Designing a minibinder for a pentatricopeptide repeat protein

The target is a pentatricopeptide repeat-containing protein from Pentapetalae.

Target sequence: MYESLIRCCEESELLAEASHIFTEMRFCGVEPSECVLKCMISVYCKMGFPETAHCLINQAESKGFLLNNHVVYVDVIAAYGKVKLWQKAESVVRNVRQRSNVDRKIWNALIQAYAASGCYE

Starting binder sequence: SPYERELKLMIRNMERFYGYMEEDLREAQAAGGSPEILQIIADLKAHLARLRGIIDSVKAQLAEAERAS

In silico complex, binder last:
Amino acid sequence: MYESLIRCCEESELLAEASHIFTEMRFCGVEPSECVLKCMISVYCKMGFPETAHCLINQAESKGFLLNNHVVYVDVIAAYGKVKLWQKAESVVRNVRQRSNVDRKIWNALIQAYAASGCYE
Amino acid sequence: SPYERELKLMIRNMERFYGYMEEDLREAQAAGGSPEILQIIADLKAHLARLRGIIDSVKAQLAEAERAS
Repeated sequence: MYESLIRCCEESELLAEASHIFTEMRFCGVEPSECVLKCMISVYCKMGFPETAHCLINQAESKGFLLNNHVVYVDVIAAYGKVKLWQKAESVVRNVRQRSNVDRKIWNALIQAYAASGCYE
Repeated sequence: SPYERELKLMIRNMERFYGYMEEDLREAQAAGGSPEILQIIADLKAHLARLRGIIDSVKAQLAEAERAS
């Protein structure tokens, strides 16, 4: 099935292959599970596409997924930092703060994104 | 310049988030002394210190850019 293939590709760092399988899954009308969405968020962050990963977070949240899961937010914030989009990294944290307390790992990710965007230590 | 405006905006937003983290620190300090809360307090203090360093670094970059323009 799509889910086991996508997880295998993500674990093996076969990022383009995972993305291709996910595109086929959606084209065929197969609804991605929370597990698939988490995997693909990681895949797109590793590929350097944080905006695509961010859209998947929004999709997962609209389905009630990602409760108390700070890993995907850390990944997207870090990916935004790598491409120097600190304002988008801030928007992720601001959205989390509106709904709950911000986990310390999310604060650390934002600080690292600022450091990466400011170019100095 | 666009660069100077970017740095000014970044400083302003970092100061705002510094304030949010200070609020979280005060709430944790008021909540008591459990081991979990003491760790949260320690982590927030470390994050605040690191963010202050980044803010100061960006302020120095802005001052340099203003002298050059």

All structures and effects on binding described here are computer predictions rather than measurements.

How does a binder mutant with Y20->L/M21->I/D24->Q compare with the starting design?

Result: It ranks better and becomes the current lead. On the binder's first helix, L20 keeps the tyrosine's contact with target R97 and also reaches target W107, while I21 stays on W107 but gives up target I111, which binder L51 picks up. Q24 loses the aspartate's salt bridge to R97, keeps its hydrogen bond to W107, and adds packing on that ring and a hydrogen bond to the target's V102 backbone. A closer fit around the tryptophan may explain the gain, though no single edit can be credited.

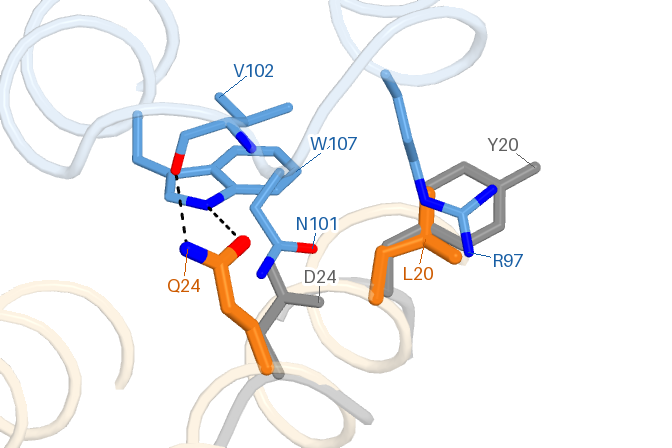
D24->Q and Y20->L beside target R97, N101, V102 and W107, with old side chains gray, new ones orange and target residues blue. Only one of the repeated predictions is pictured each time, with dashes for its possible hydrogen bonds; some don't hold up in repeat predictions, and the text doesn't count them.

What happens when the current lead receives M14->I/Q24->I/Q61->T?

Result: The mutant ranks far worse. It cannot be placed reliably on the target, so its contacts are unknown. In the lead, binder M14 rests on target Y114, Q24 hydrogen-bonds to target V102 and W107, and Q61 to the target's G118 backbone. Isoleucine cannot make side-chain hydrogen bonds, and all the new residues are beta-branched, which may strain the helices.

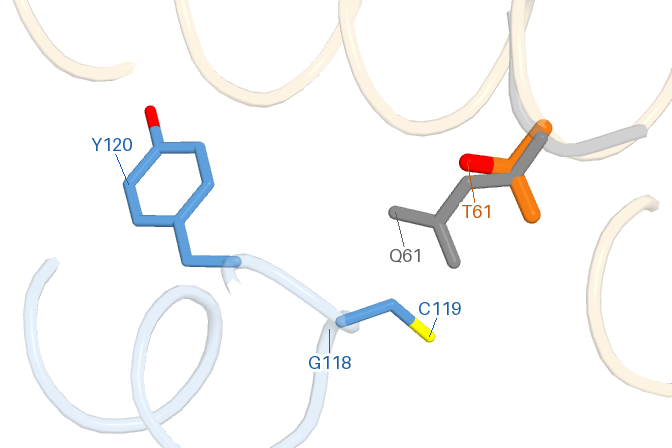
Q61->T overlaid on the lead's pose, near target G118, C119 and Y120.

How does E6->W/E27->L/S57->W fare?

Result: Far worse than the current lead, with no dependable pose. Binder E6 normally lies against target W86 and hydrogen-bonds to it, whereas E27 and S57 only graze target N101 and C119, respectively. These polar positions may be poor places for added hydrophobic bulk, but the edits cannot be separated.

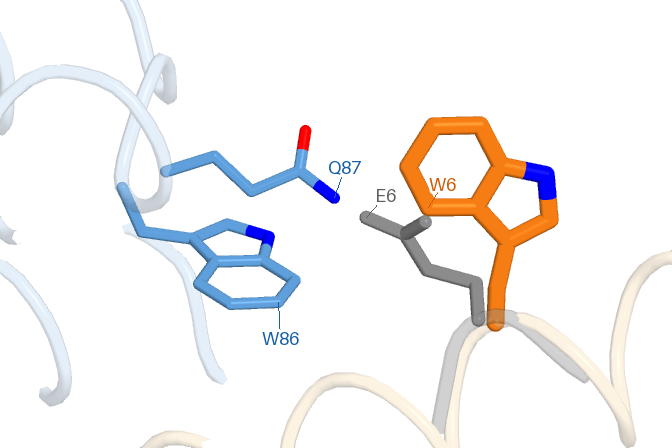
E6->W overlaid on the lead's pose, near target W86 and Q87.

What does Q61->R do on its own?

Result: This mutant ranks better, and R61 is carried forward. On the binder's second helix, arginine hydrogen-bonds to the target's G118 backbone just as glutamine does, while binder M10 loses touch with target S117 and G118. These contacts do not explain the gain, although a positive charge may suit the nearby acidic end of the target chain.

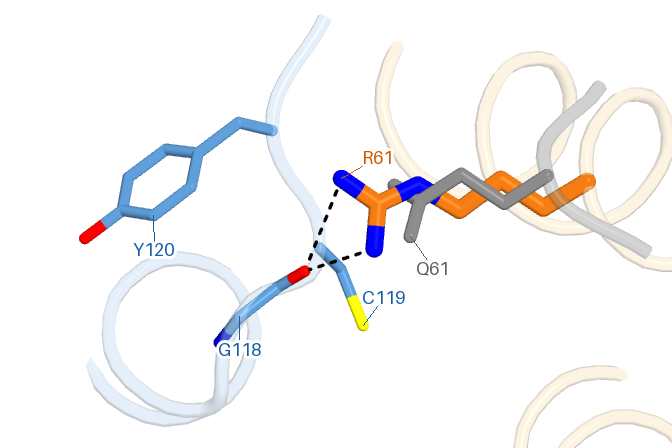
Q61->R beside target G118, C119 and Y120.

Where does L9->F/R61->K stand against the current lead?

Result: It ranks far worse. Binder F9 keeps the leucine's contact with target W86 and extends to Q87, and K61 keeps the hydrogen bond to target G118 while touching Y120. Elsewhere, binder L51 meets target Y114 and binder I40 leaves target R104. The contacts offer no clear reason for so large a drop, so touching more of the target is no guarantee of improvement.

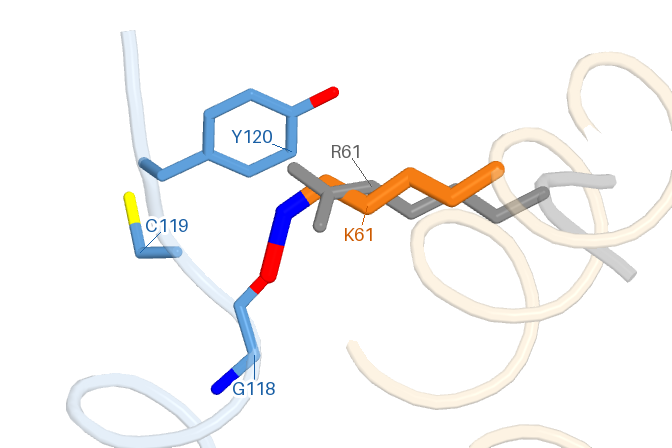
R61->K beside target G118, C119 and Y120.

What follows from M10->V/Q24->F/D43->Q?

Result: The ranking is far worse, and the mutant's placement is uncertain. In the lead, binder M10 lies against target W86 and Y114, and binder D43 forms a salt bridge with target R104. Valine has less reach, glutamine lacks the charge, and phenylalanine cannot supply Q24's hydrogen bonds. Any of these could contribute.

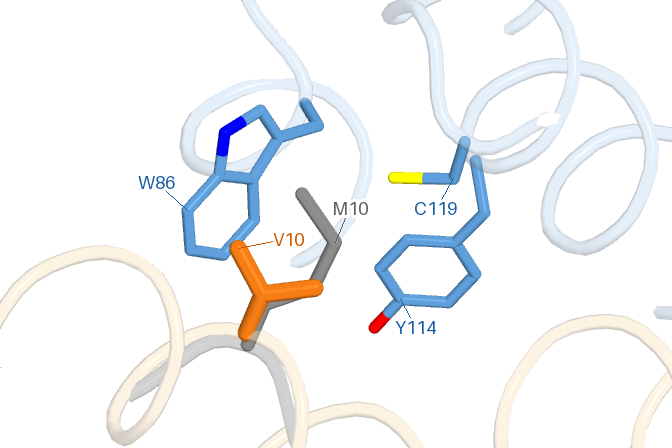
M10->V overlaid on the lead's pose, near target W86, Y114 and C119.

How does the binder respond to E6->D?

Result: It ranks about the same, and the lead keeps E6. Aspartate retains the charge but is shorter, and only brushes target W86 and Q87. The glutamate's hydrogen bond and packing with W86 therefore seem dispensable.

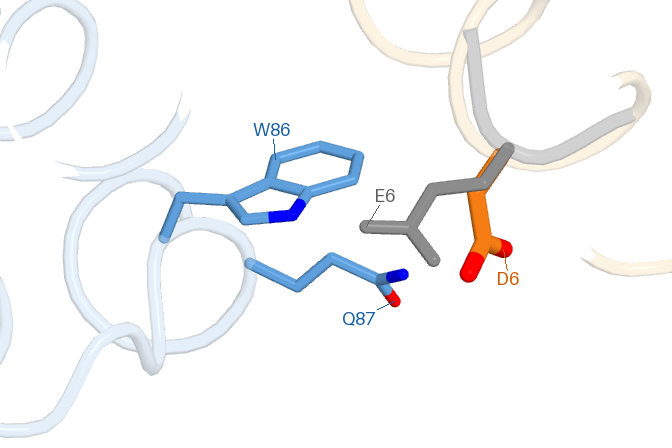
E6->D beside target W86 and Q87.

What is the effect of I21->L?

Result: The mutant ranks far worse. Either isomer sits against target W107, but with leucine present, binder H47 on the other helix loses its hydrogen bond to the target's R104 backbone. The branching at position 21 may influence how the helices settle around W107. Being hydrophobic and of similar size is apparently not enough here.

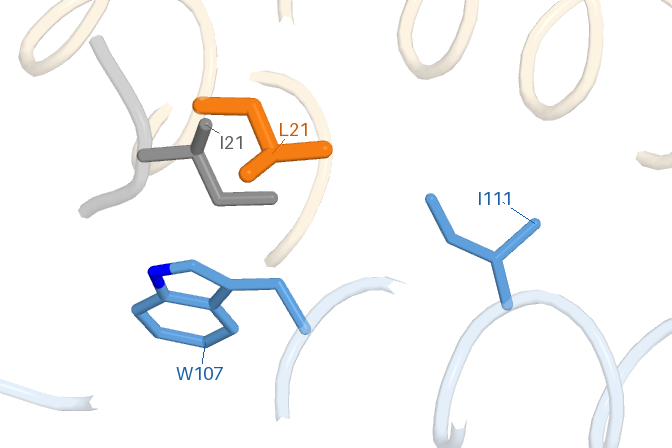
I21->L beside target W107 and I111.

How does the mutant E6->L/I40->D/H47->K rank?

Result: Far worse, and no trustworthy complex emerges. In the lead, binder I40 and H47 both lean on target R104, and H47 also contacts target N108 and I111. New charges in this packed region could disturb it, but the leucine replacing binder E6 beside target W86 could also be responsible.

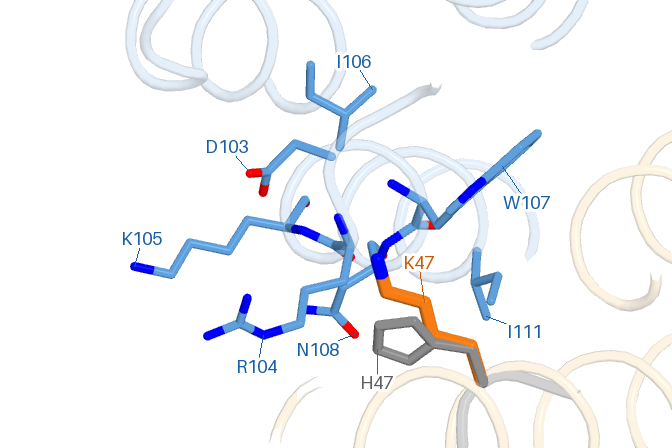
H47->K overlaid on the lead's pose, near target R104, W107, N108 and I111.

What comes of M10->R/Q24->D?

Result: This pair ranks far worse than the current lead. Binder R10 touches target W86 but loses the methionine's contact with Y114. D24 regains the salt bridge to target R97 in place of the glutamine's contacts with N101, V102 and W107. Binder E6 also leaves W86, and binder N13 loses its hydrogen bond to target E90. A charge probably fits poorly between the aromatic rings, though either edit may contribute.

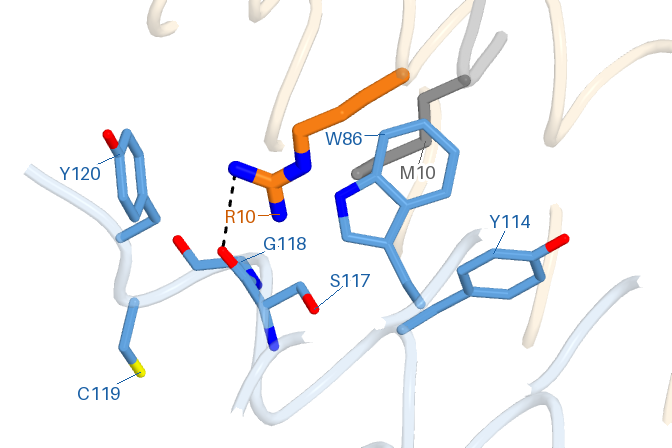
M10->R beside target W86, Y114 and S117 through Y120.

Where does E6->K/F17->V land?

Result: It ranks roughly level with the lead, and neither edit is kept. Binder K6 has no lasting contact with the target. V17 still meets target W107 and L110 but lacks the phenylalanine's reach to E90, V93 and R94. Binder N13 trades its hydrogen bond to E90 for packing against target W86, and binder R16 approaches the similarly charged R94. A smaller hydrophobic residue seems tolerable at 17, at least alongside K6.

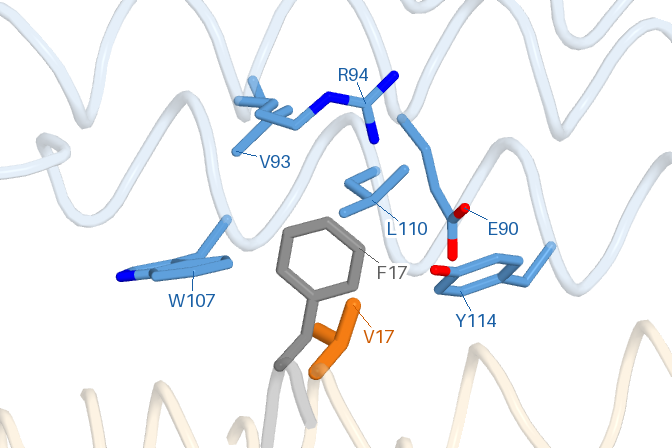
F17->V beside target E90, V93, R94, W107, L110 and Y114.

What happens with E6->V/F17->E/I40->L?

Result: The mutant ranks far worse and has no reliable position on the target. Glutamate at binder position 17 would put a charge against target V93, W107 and L110, close to the acidic E90. That looks unfavorable, but the edits facing target W86 and R104 prevent assigning the loss to it.

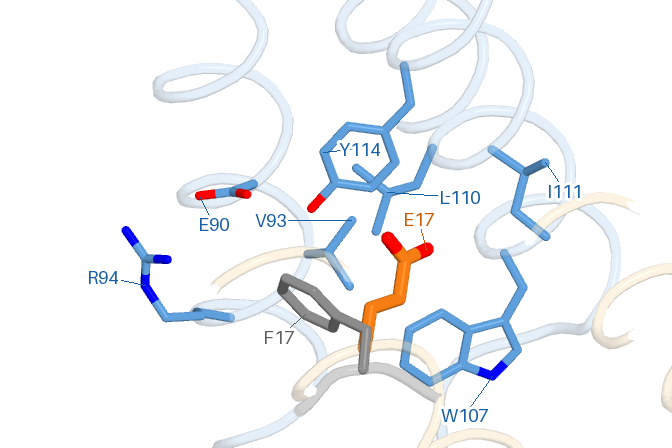
F17->E overlaid on the lead's pose, near target E90, V93, W107 and L110.

How does L9->W/H47->S compare with the current lead?

Result: It ranks worse. Binder W9 adds target Q87 to the leucine's contact with W86. S47 hydrogen-bonds to target N108 but gives up the histidine's bond to the R104 backbone and its packing against R104, N108 and I111. Binder I40 also leaves R104, while M10 gains target S117 and R16 nears the positive target R94. Serine may be too small for this site, although W9 could share the cost.

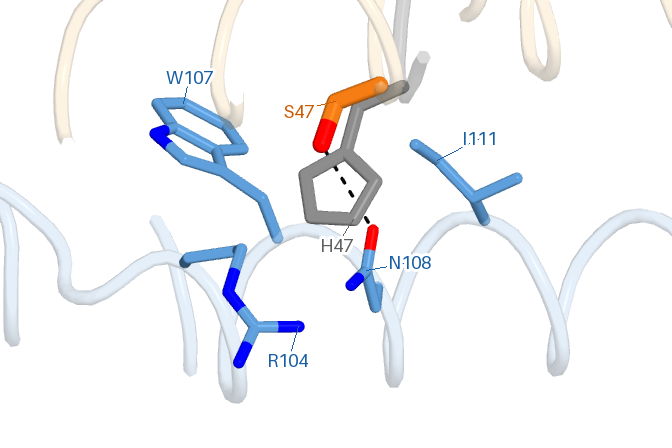
H47->S beside target R104, W107, N108 and I111.

What do the edits E6->Y/Q24->F produce?

Result: A mutant that ranks far worse, with its binding arrangement unresolved. Binder Q24 offers an amide to the target's V102 backbone and W107, and a bulky nonpolar ring cannot replace those hydrogen bonds. Exchanging the glutamate beside target W86 for tyrosine may matter as well.

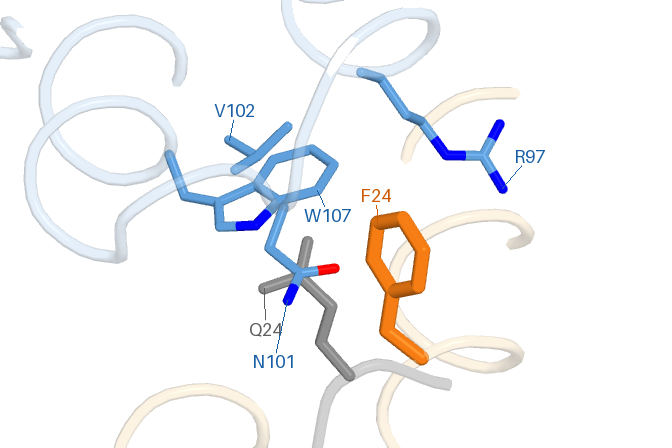
Q24->F beside target R97, N101, V102 and W107.

How does E6->V fare alone?

Result: It ranks far worse, and this edit is enough to leave the pose in doubt. Lost contact with target W86 is an unlikely cause, since the D6 and K6 mutants largely give it up without penalty. Binder position 6 may instead need a polar residue. Valine could also account for the earlier drop with E6->V/F17->E/I40->L.

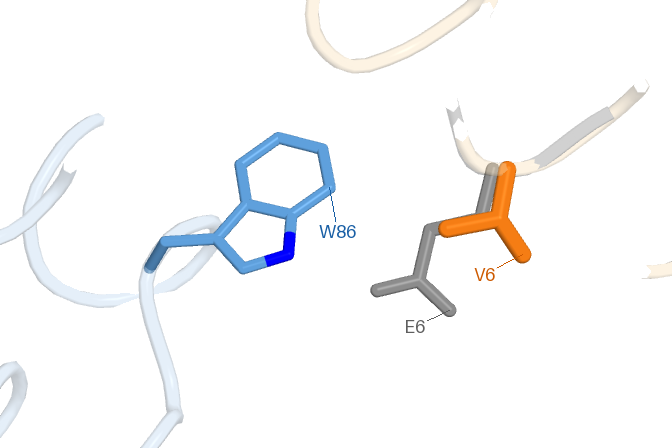
E6->V overlaid on the lead's pose, near target W86.

What about the combination E6->V/H47->R?

Result: This too ranks far worse than the lead, without a credible pose. Arginine replaces the binder histidine that nestles against target R104, N108 and I111. Because E6->V already causes a large drop, the mutant shows only that R47 does not rescue it.

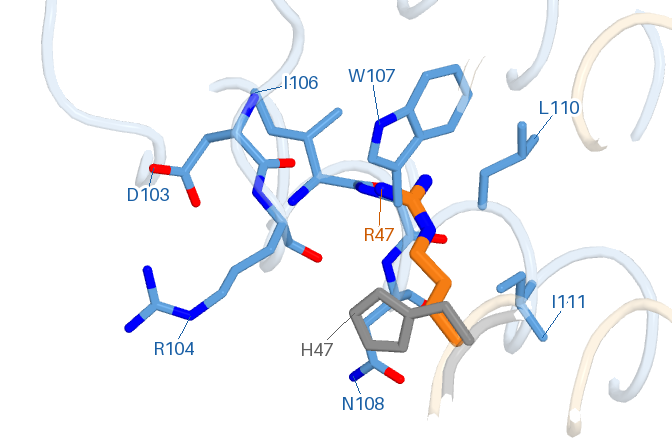
H47->R overlaid on the lead's pose, near target R104, W107, N108 and I111.

How does the design respond to E6->L/M14->R?

Result: It ranks far worse, and its contacts cannot be read with confidence. The edits make binder position 6 hydrophobic and put a charge where binder M14 lies against target Y114. Either could be unfavorable, and the first fits the pattern of other nonpolar residues at 6.

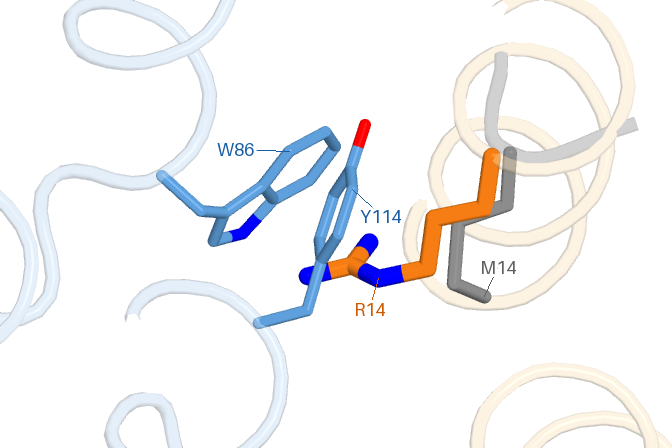
M14->R overlaid on the lead's pose, near target W86 and Y114.

Where does E15->Q/H47->N stand?

Result: The mutant ranks better and takes over as the current lead. Binder position 15 makes no persistent target contact before or after. N47 preserves the hydrogen bond to the target's R104 backbone and the packing against N108 and I111. It no longer packs against R104, but binder L44 now does. The compact amide may fit this site more comfortably, though an indirect contribution from Q15 cannot be excluded.

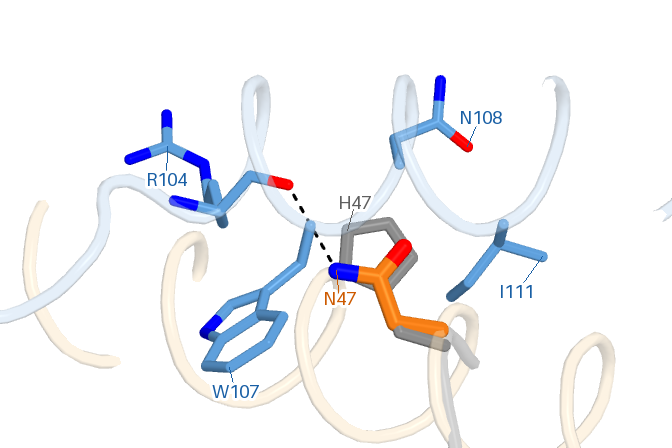
H47->N beside target R104, W107, N108 and I111.

What is the effect of M10->W/Q24->L/R50->A?

Result: It ranks far worse, with no well-defined complex. In the lead, binder R50 hydrogen-bonds to target N108 and Q112 and lies along I111, which alanine is unlikely to reproduce. Leucine removes the amide at binder position 24, and tryptophan at 10 may crowd target W86 and Y114. Their separate costs are unknown.

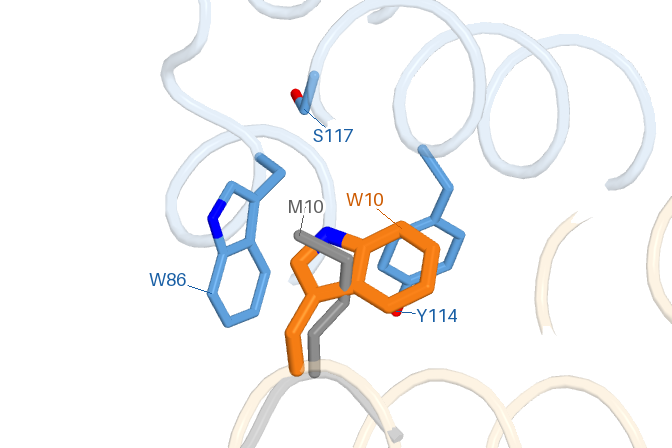
M10->W overlaid on the lead's pose, near target W86, Y114 and S117.

The best design overall carries E15->Q/Y20->L/M21->I/D24->Q/H47->N/Q61->R. It ranks far better than the start, and its interface is predicted with confidence. In this complex, binder R61 forms a salt bridge with target E121.

Final binder sequence: SPYERELKLMIRNMQRFYGLIEEQLREAQAAGGSPEILQIIADLKANLARLRGIIDSVKARLAEAERAS

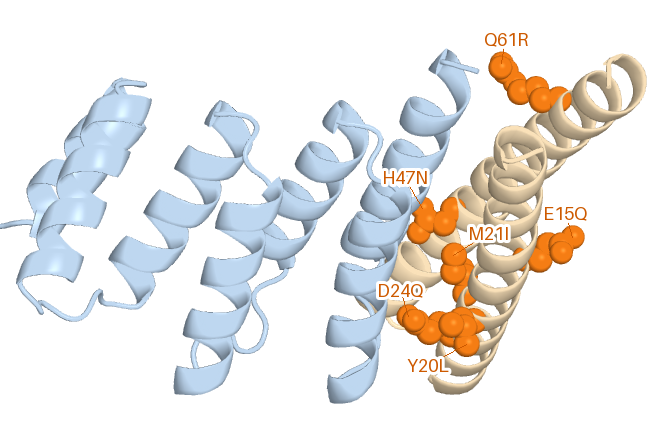
The whole final complex, with the target pale blue, the binder pale orange and side chains that differ from the start as orange spheres.

The predictions favor a binder whose first helix covers target W86, Y114 and W107 with hydrophobic side chains: L9, M10, M14, F17, L20 and I21. Shape matters at 21, where isoleucine is strongly preferred to leucine, while 17 appears able to accept valine. Amides complement this strip, with binder N13 hydrogen-bonding to target E90 and binder Q24 to target V102 and W107.

On the second helix, the favored design surrounds target R104 with hydrophobic I40 and L44, acidic D43 and a compact backbone-bonding residue, N47. Binder R50 supplies hydrogen bonds to target N108 and Q112, L51 and I54 cover target I111, and arginine is preferred to glutamine at 61.

The predictions argue for keeping binder position 6 polar, and particularly for avoiding valine there. Mutants with charges at 10, 14 or 17, aromatic rings at 9, or replacements for Q24 also rank worse, most by a wide margin, but these warnings are less certain because each such edit comes with others.